Binder design against a DUF2218 domain-containing protein

The target was a DUF2218 domain-containing protein from an unclassified Sphingobium.

Target sequence: MAESHVTIATTNSRRYQSQLCKHWGHKLNVEEHETHAIVKLPQALLTMHADDDALNVHLRADEAEGLEAMKHVVTSHLDRFAFREAPFDYLWNDA

Starting minibinder sequence: GSKKAKVEVEPFKKDGKLGFEVEVEQEGMKKVKEEVIVEDSPYVKHDGEFVIGVEIELEDDYAEVAVLIFEEDEEKSTVVEVKIPKEELLKVLQ

Predicted structure:
Amino acid sequence: MAESHVTIATTNSRRYQSQLCKHWGHKLNVEEHETHAIVKLPQALLTMHADDDALNVHLRADEAEGLEAMKHVVTSHLDRFAFREAPFDYLWNDA
Amino acid sequence: GSKKAKVEVEPFKKDGKLGFEVEVEQEGMKKVKEEVIVEDSPYVKHDGEFVIGVEIELEDDYAEVAVLIFEEDEEKSTVVEVKIPKEELLKVLQ
């Protein structure tokens, strides 16, 4: 079991969460709740919490290889939607 | 080479709500036409391998419509921003 999280400083956190959910909702299971969203990525479970000043991202995977692959998937998509302020400096904190 | 995209934006009104009809043309992609209501922004649509995102911001004198185009398996994306003068918005809101 492997986990990691990162906090992305942005005032556009809710917009980015919405865009990622709308994007992945096309083919993946996406659950949107009042305070967070959950996405079942191919190799990890993604949880997002949007605050006024930050987007909080958590990944949980069965394998470390899958965790690393899904980090790249998340950051590459976020950078594309956040074209006005990307790239972000992703300082992942592994568990 | 860089990809060039042509984006055309026309305001419209549907059920009392302001929206924008967005037409997107890009080399290697079929022409895409989307109707996006302001309250539904940001909007994300899939057309084959392409992802089209539409963001709408209403300013005092214009609306800004940003169109993001990318392919799932490619790292590059295209962004085109179109400003629609307030006068054009008022024509459809009458």

All structures, and all gains, losses and neutral effects, were computed rather than measured.

The Phe70Trp/Val79Ile mutant looked, in prediction, like a far worse binder than the starting design, which remained the template for further replacements. Binder Phe70 had nestled among target His23, His77, Arg80 and Phe81, while Val79 lay against target Phe83. The larger side chains may have crowded these sites, but the mutant could not be placed reliably.

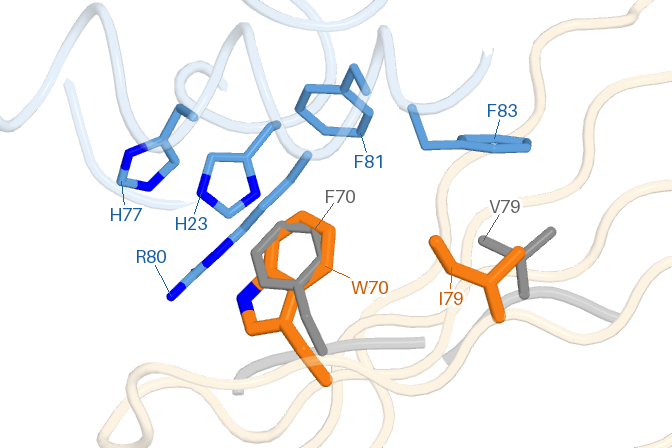
Phe70Trp/Val79Ile, with old side chains gray, new ones orange, and target His23, His77, Arg80, Phe81 and Phe83 blue. Each close-up shows one of several predicted models, with close polar atoms joined by dashes; the text goes by what most predictions agree on, which may be fewer bonds.

Were Leu68Met/Glu71Arg/Glu72Ile adopted, the target would be expected to be held far more weakly. The original residues had contacted target Phe81, Arg80 and the His23/His77 pair, respectively. Isoleucine cannot supply the side-chain hydrogen bonds of binder Glu72, but with no dependable model the cause stayed open.

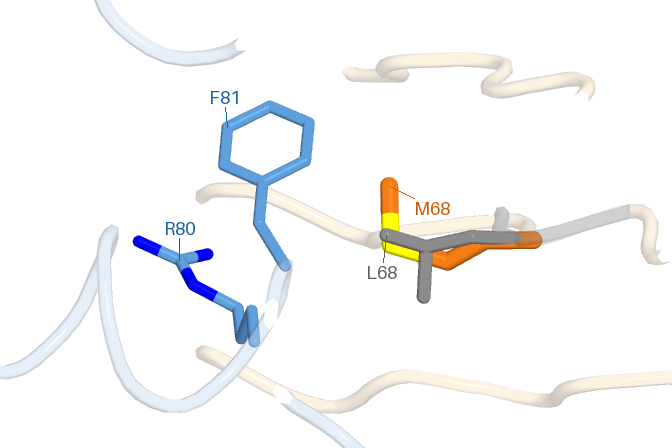
Leu68Met, overlaid on the template's pose, beside target Arg80 and Phe81.

In the presence of Pro42Gly/Phe70Tyr, predicted binding appeared greatly diminished. Binder Pro42 had met target Gln19 and Lys22, and no trustworthy arrangement emerged for the mutant. The tyrosine hydroxyl may have fitted poorly among the target rings around binder position 70, though it was not tested alone.

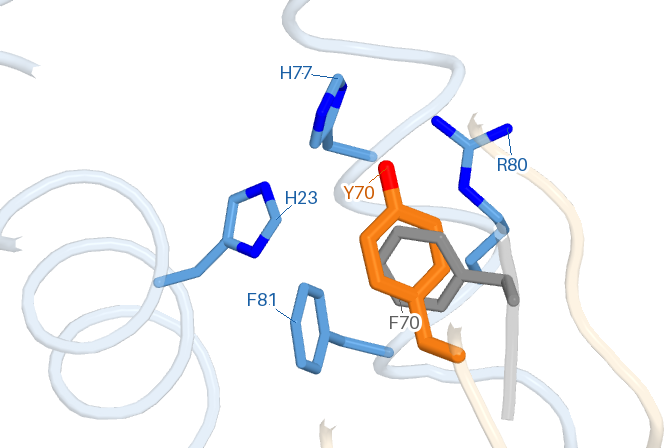
Phe70Tyr among target His23, His77, Arg80 and Phe81.

Pro42Gly/Glu55Gln/Ala66Gly was predicted to make a tighter binder, and this mutant became the template. Binder Gln55 gave up the glutamate's salt bridges to target Arg15 and Arg84 but kept its hydrogen bond to Gln19, adding packing against Gln19 and Phe83 and a hydrogen bond to the Phe81 backbone. An amide can donate to a backbone carbonyl, which a carboxylate cannot. Binder Gly42 retained the backbone bond to target Lys22, and neighbouring Tyr43 gained one to target Gln19. Binder position 66 stayed marginal.

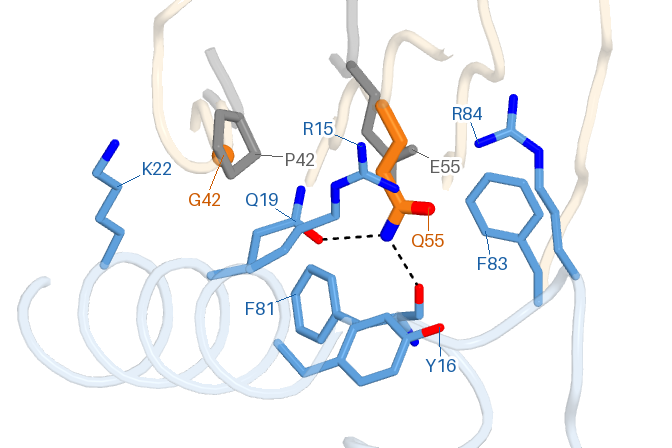
Glu55Gln and Pro42Gly near target Arg15, Gln19, Lys22, Phe81, Phe83 and Arg84.

Leu68Asn/Glu71Gln/Glu74Lys sharply weakened modelled binding. Binder Leu68 had rested against target Arg80, Phe81 and Phe83; asparagine bonded to the Arg80 backbone but packed only against Phe83. Binder residues 71 and 74 made backbone bonds to target Arg80, while binder Phe70 lost target His23. Poorer nonpolar coverage was a plausible cause, although the replacements were not separated.

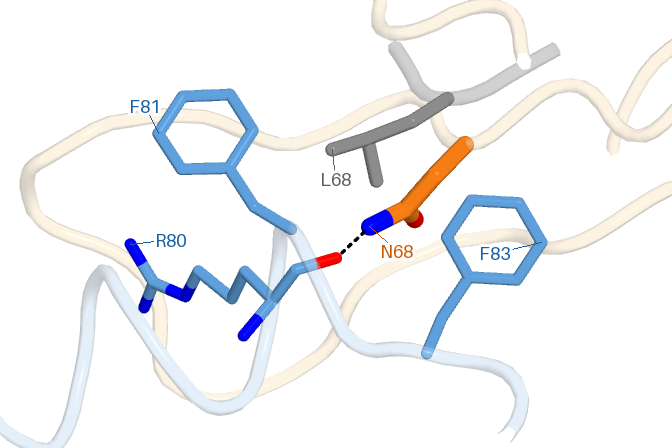
Leu68Asn beside target Arg80, Phe81 and Phe83.

The expected effect of Phe70Lys was much weaker binding. No reliable complex was obtained. As a lone replacement, it suggested that a flexible cation was a poor substitute for a ring among target His23, His77 and Phe81, especially next to positively charged Arg80.

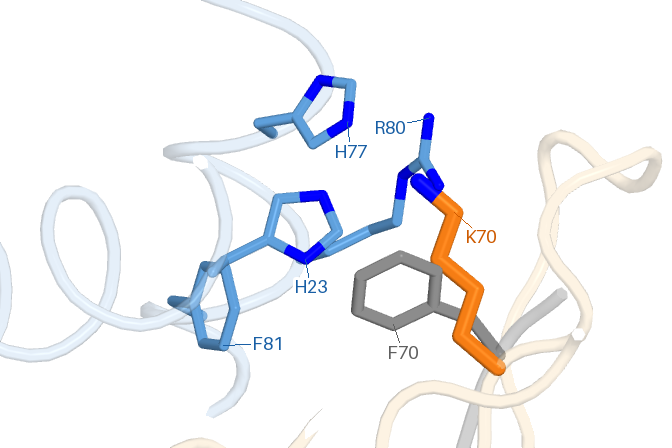
Phe70Lys, overlaid on the template's pose, with target His23, His77, Arg80 and Phe81.

The Gln55Glu mutant looked like a worse binder than the template in the calculations. The reversion restored salt bridges to target Arg15 and Arg84 but forfeited hydrogen bonds to Gln19 and the Phe81 backbone. The neutral amide therefore seemed the better fit despite the nearby arginines, and had probably contributed to the earlier gain.

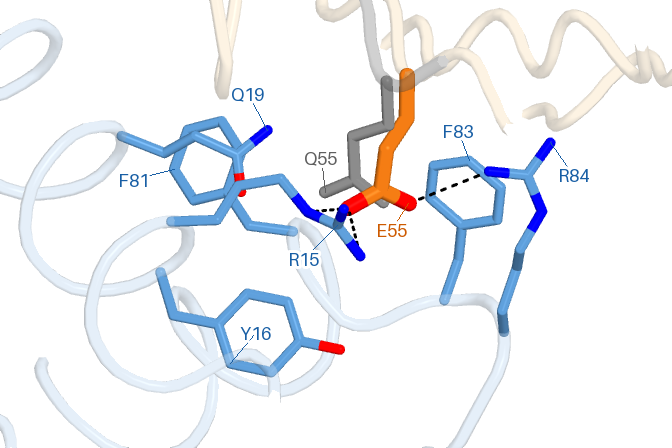
Gln55Glu near target Arg15, Gln19, Phe81, Phe83 and Arg84.

Were Gln55Gly adopted, the predicted hold on the target would be far weaker. The mutant's position was uncertain, but glycine has no side chain with which to reach target Arg15, Gln19, Phe81 and Phe83. It may also have destabilized the binder strand.

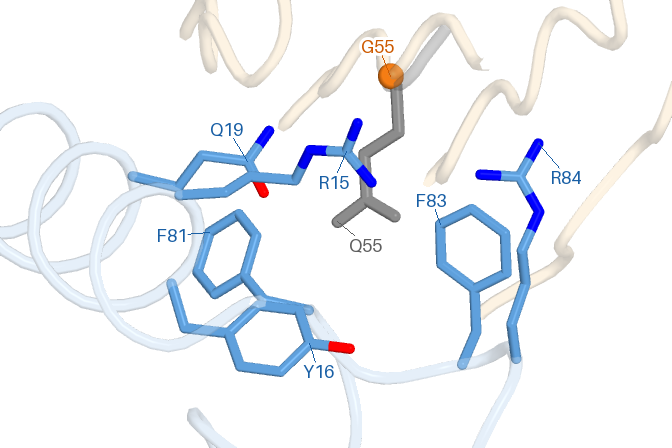
Gln55Gly, overlaid on the template's pose, near target Arg15, Gln19, Phe81 and Phe83.

With Gly42Thr/Val44Met/Glu64Gln present, computed binding appeared diminished. Binder Thr42 added hydrogen bonds to target Ser18 and Lys22, along with nearby packing. However, Met44 lost the valine's contact with target His23, and binder Tyr43 lost its backbone bond to target Gln19, perhaps outweighing those additions. Binder residue 64 only grazed target Arg84 in either form.

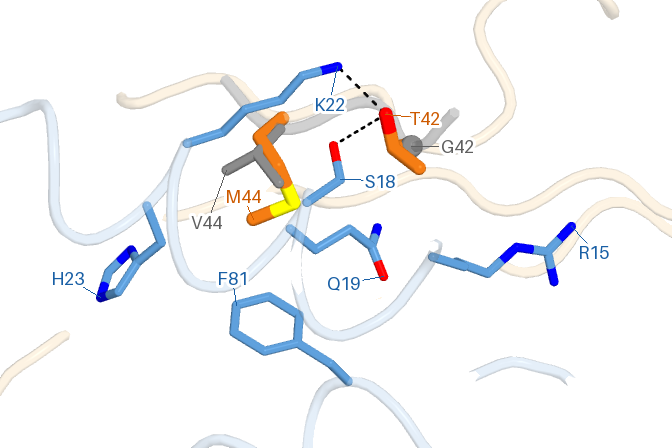
Gly42Thr and Val44Met along target Arg15, Ser18, Gln19, Lys22, His23 and Phe81.

His46Asn/Gly66Thr was predicted to make a far looser binder than the template. Binder Asn46 preserved the histidine's hydrogen bonds to target His23 and its contact with His26, but no longer packed against His23. Binder Phe70 lost that ring too. Thr66 reached target Phe83 and Arg84, so either reduced packing or unwelcome bulk at binder position 66 could have been responsible.

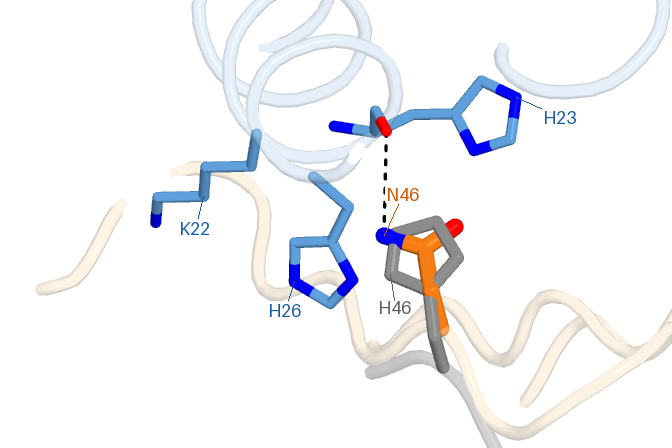
His46Asn beside target Lys22, His23 and His26.

Val51Leu/Phe70Ile greatly weakened predicted binding. Binder Leu51 kept the valine's contact with target His23 and added Phe81, but Ile70 retained only target Arg80, losing His23, His77 and Phe81. Hydrophobicity alone seemed insufficient at binder position 70, though the leucine may have shared the blame.

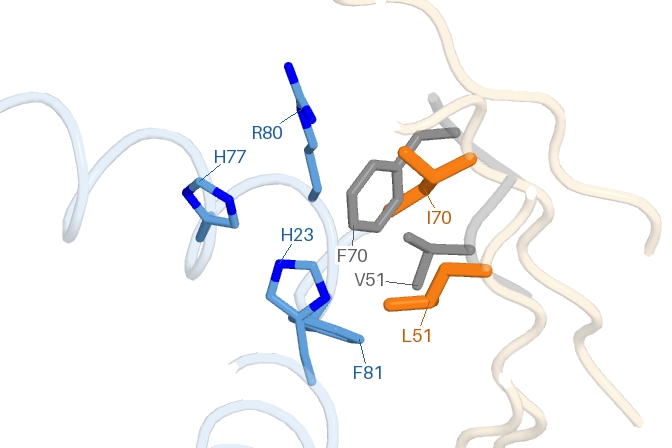
Phe70Ile and Val51Leu among target His23, His77, Arg80 and Phe81.

The expected effect of Glu71Lys was stronger binding, and the mutant became the template. This binder loop residue only brushed target Arg80 before and after, so direct contacts did not explain the gain.

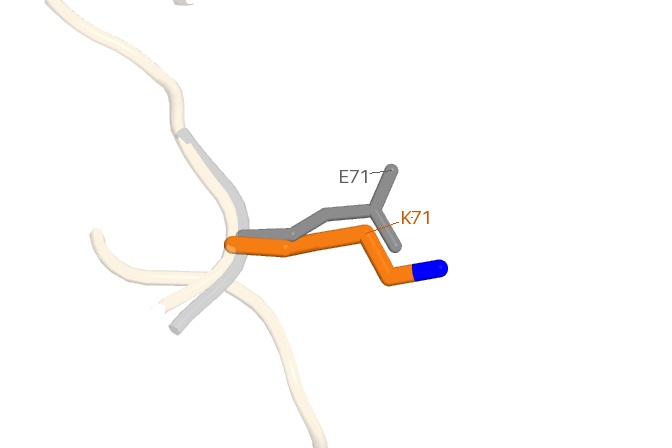
Glu71Lys, with no target residue close enough to be drawn.

The Ser41Tyr/Phe70Asp/Val79Thr mutant looked like a far worse binder when modelled. Binder Asp70 formed a salt bridge with target Arg80 but abandoned His23, His77 and Phe81. Tyr41 exchanged a hydrogen bond to target Ser18 for contacts with Arg14 and Arg15, and binder Thr79 still met target Phe83. Loss of the binder's phenyl ring was again the likeliest cause.

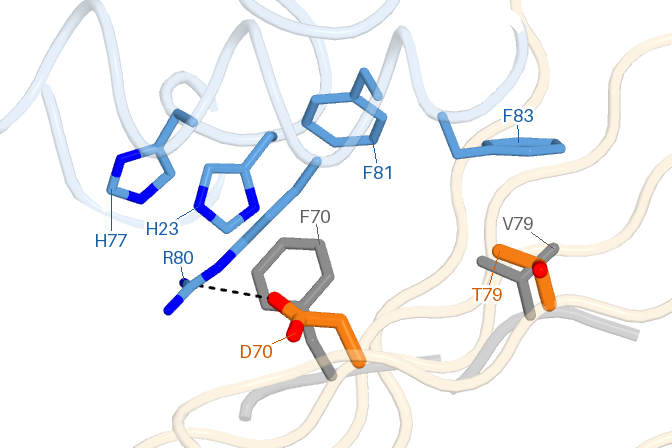
Phe70Asp and Val79Thr with target His23, His77, Arg80, Phe81 and Phe83.

With Ser41Thr/Glu57Asp adopted, the target was predicted to be held more tightly, and both replacements entered the template. Binder Asp57 kept the salt bridges to target Arg15 and Arg84, Thr41 lost the hydrogen bond to target Ser18, and binder Val54 gained a backbone bond to target Gln19. The shorter acid may have let the strand settle closer, but neither replacement was isolated.

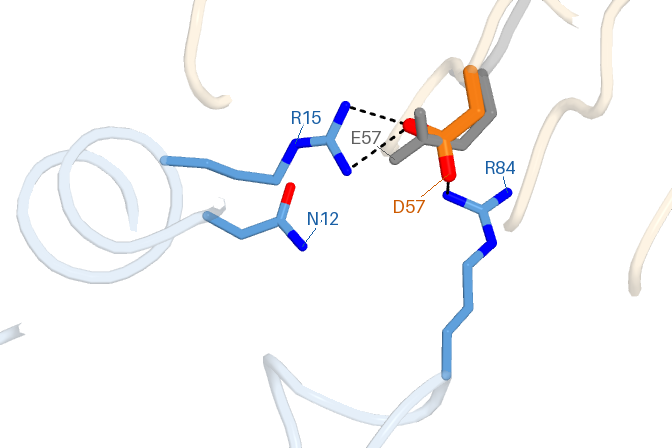
Glu57Asp near target Asn12, Arg15 and Arg84.

In the presence of Val44Ser/Gln55Leu, modelled binding appeared severely diminished. Binder Val44 had packed against target Gln19, Lys22, His23 and Phe81, whereas serine reached only Phe81. Binder Leu55 still lay against target Arg15 and Phe83 but lacked the amide's hydrogen bonds to Gln19 and the Phe81 backbone. Either loss could have mattered.

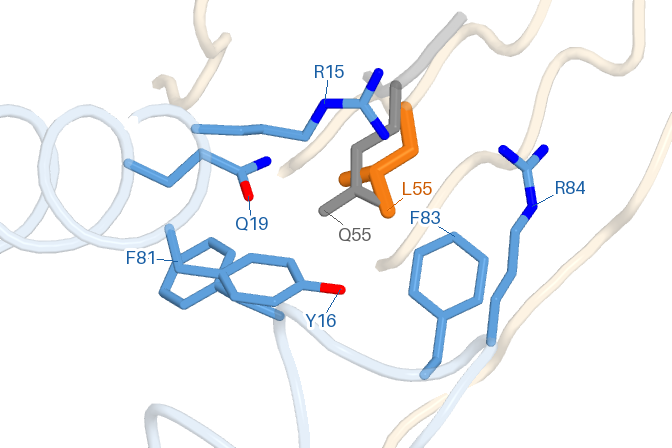
Gln55Leu near target Arg15, Gln19, Phe81, Phe83 and Arg84.

Glu64Asp was predicted to make the binder neither appreciably tighter nor looser, and the template was kept. The aspartate preserved a backbone bond to target Arg84 and added a salt bridge, perhaps of little value because binder Asp57 and Glu81 already paired with that arginine.

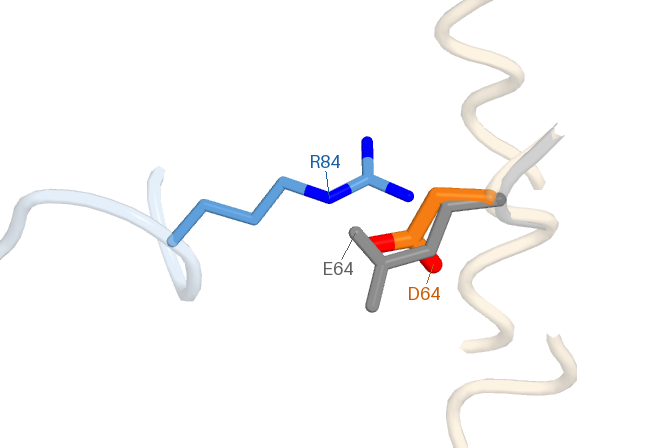
Glu64Asp beside target Arg84.

The best design carried Ser41Thr/Pro42Gly/Glu55Gln/Glu57Asp/Ala66Gly/Glu71Lys. It was predicted to bind far better than the starting design, with a confidently modelled interface.

Final sequence: GSKKAKVEVEPFKKDGKLGFEVEVEQEGMKKVKEEVIVEDTGYVKHDGEFVIGVQIDLEDDYAEVGVLIFKEDEEKSTVVEVKIPKEELLKVLQ

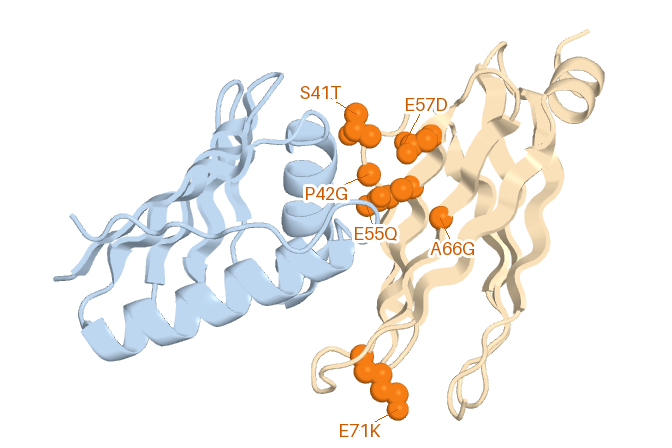
The final complex, with the target pale blue, the binder pale orange, and side chains differing from the start as orange spheres.

The predictions favored a binder that covered the target's aromatic side chains. Binder Phe70 lay against target His23, Arg80 and Phe81, and every mutant replacing it fared far worse, although only lysine was tested alone. Around it, the preferred binder had nonpolar Val44, Val51, Leu68 and Val79, plus His46, which both packed against and hydrogen-bonded to target His23. Support for these came from contacts and combined replacements.

At binder position 55, the predictions favored glutamine, whose amide linked target Gln19 to the Phe81 backbone, over glutamate or glycine. Acids were accommodated at binder position 57, facing target Arg15 and Arg84, and at 72, facing target His23 and His77. Binder Lys71 helped for unexplained reasons, while Thr41, Gly42 and Gly66 were supported only in combination. The trade to avoid was giving up ring packing or the glutamine's hydrogen bonds for new polar contacts: even beside the target's arginines, an added salt bridge did not ensure better predicted binding.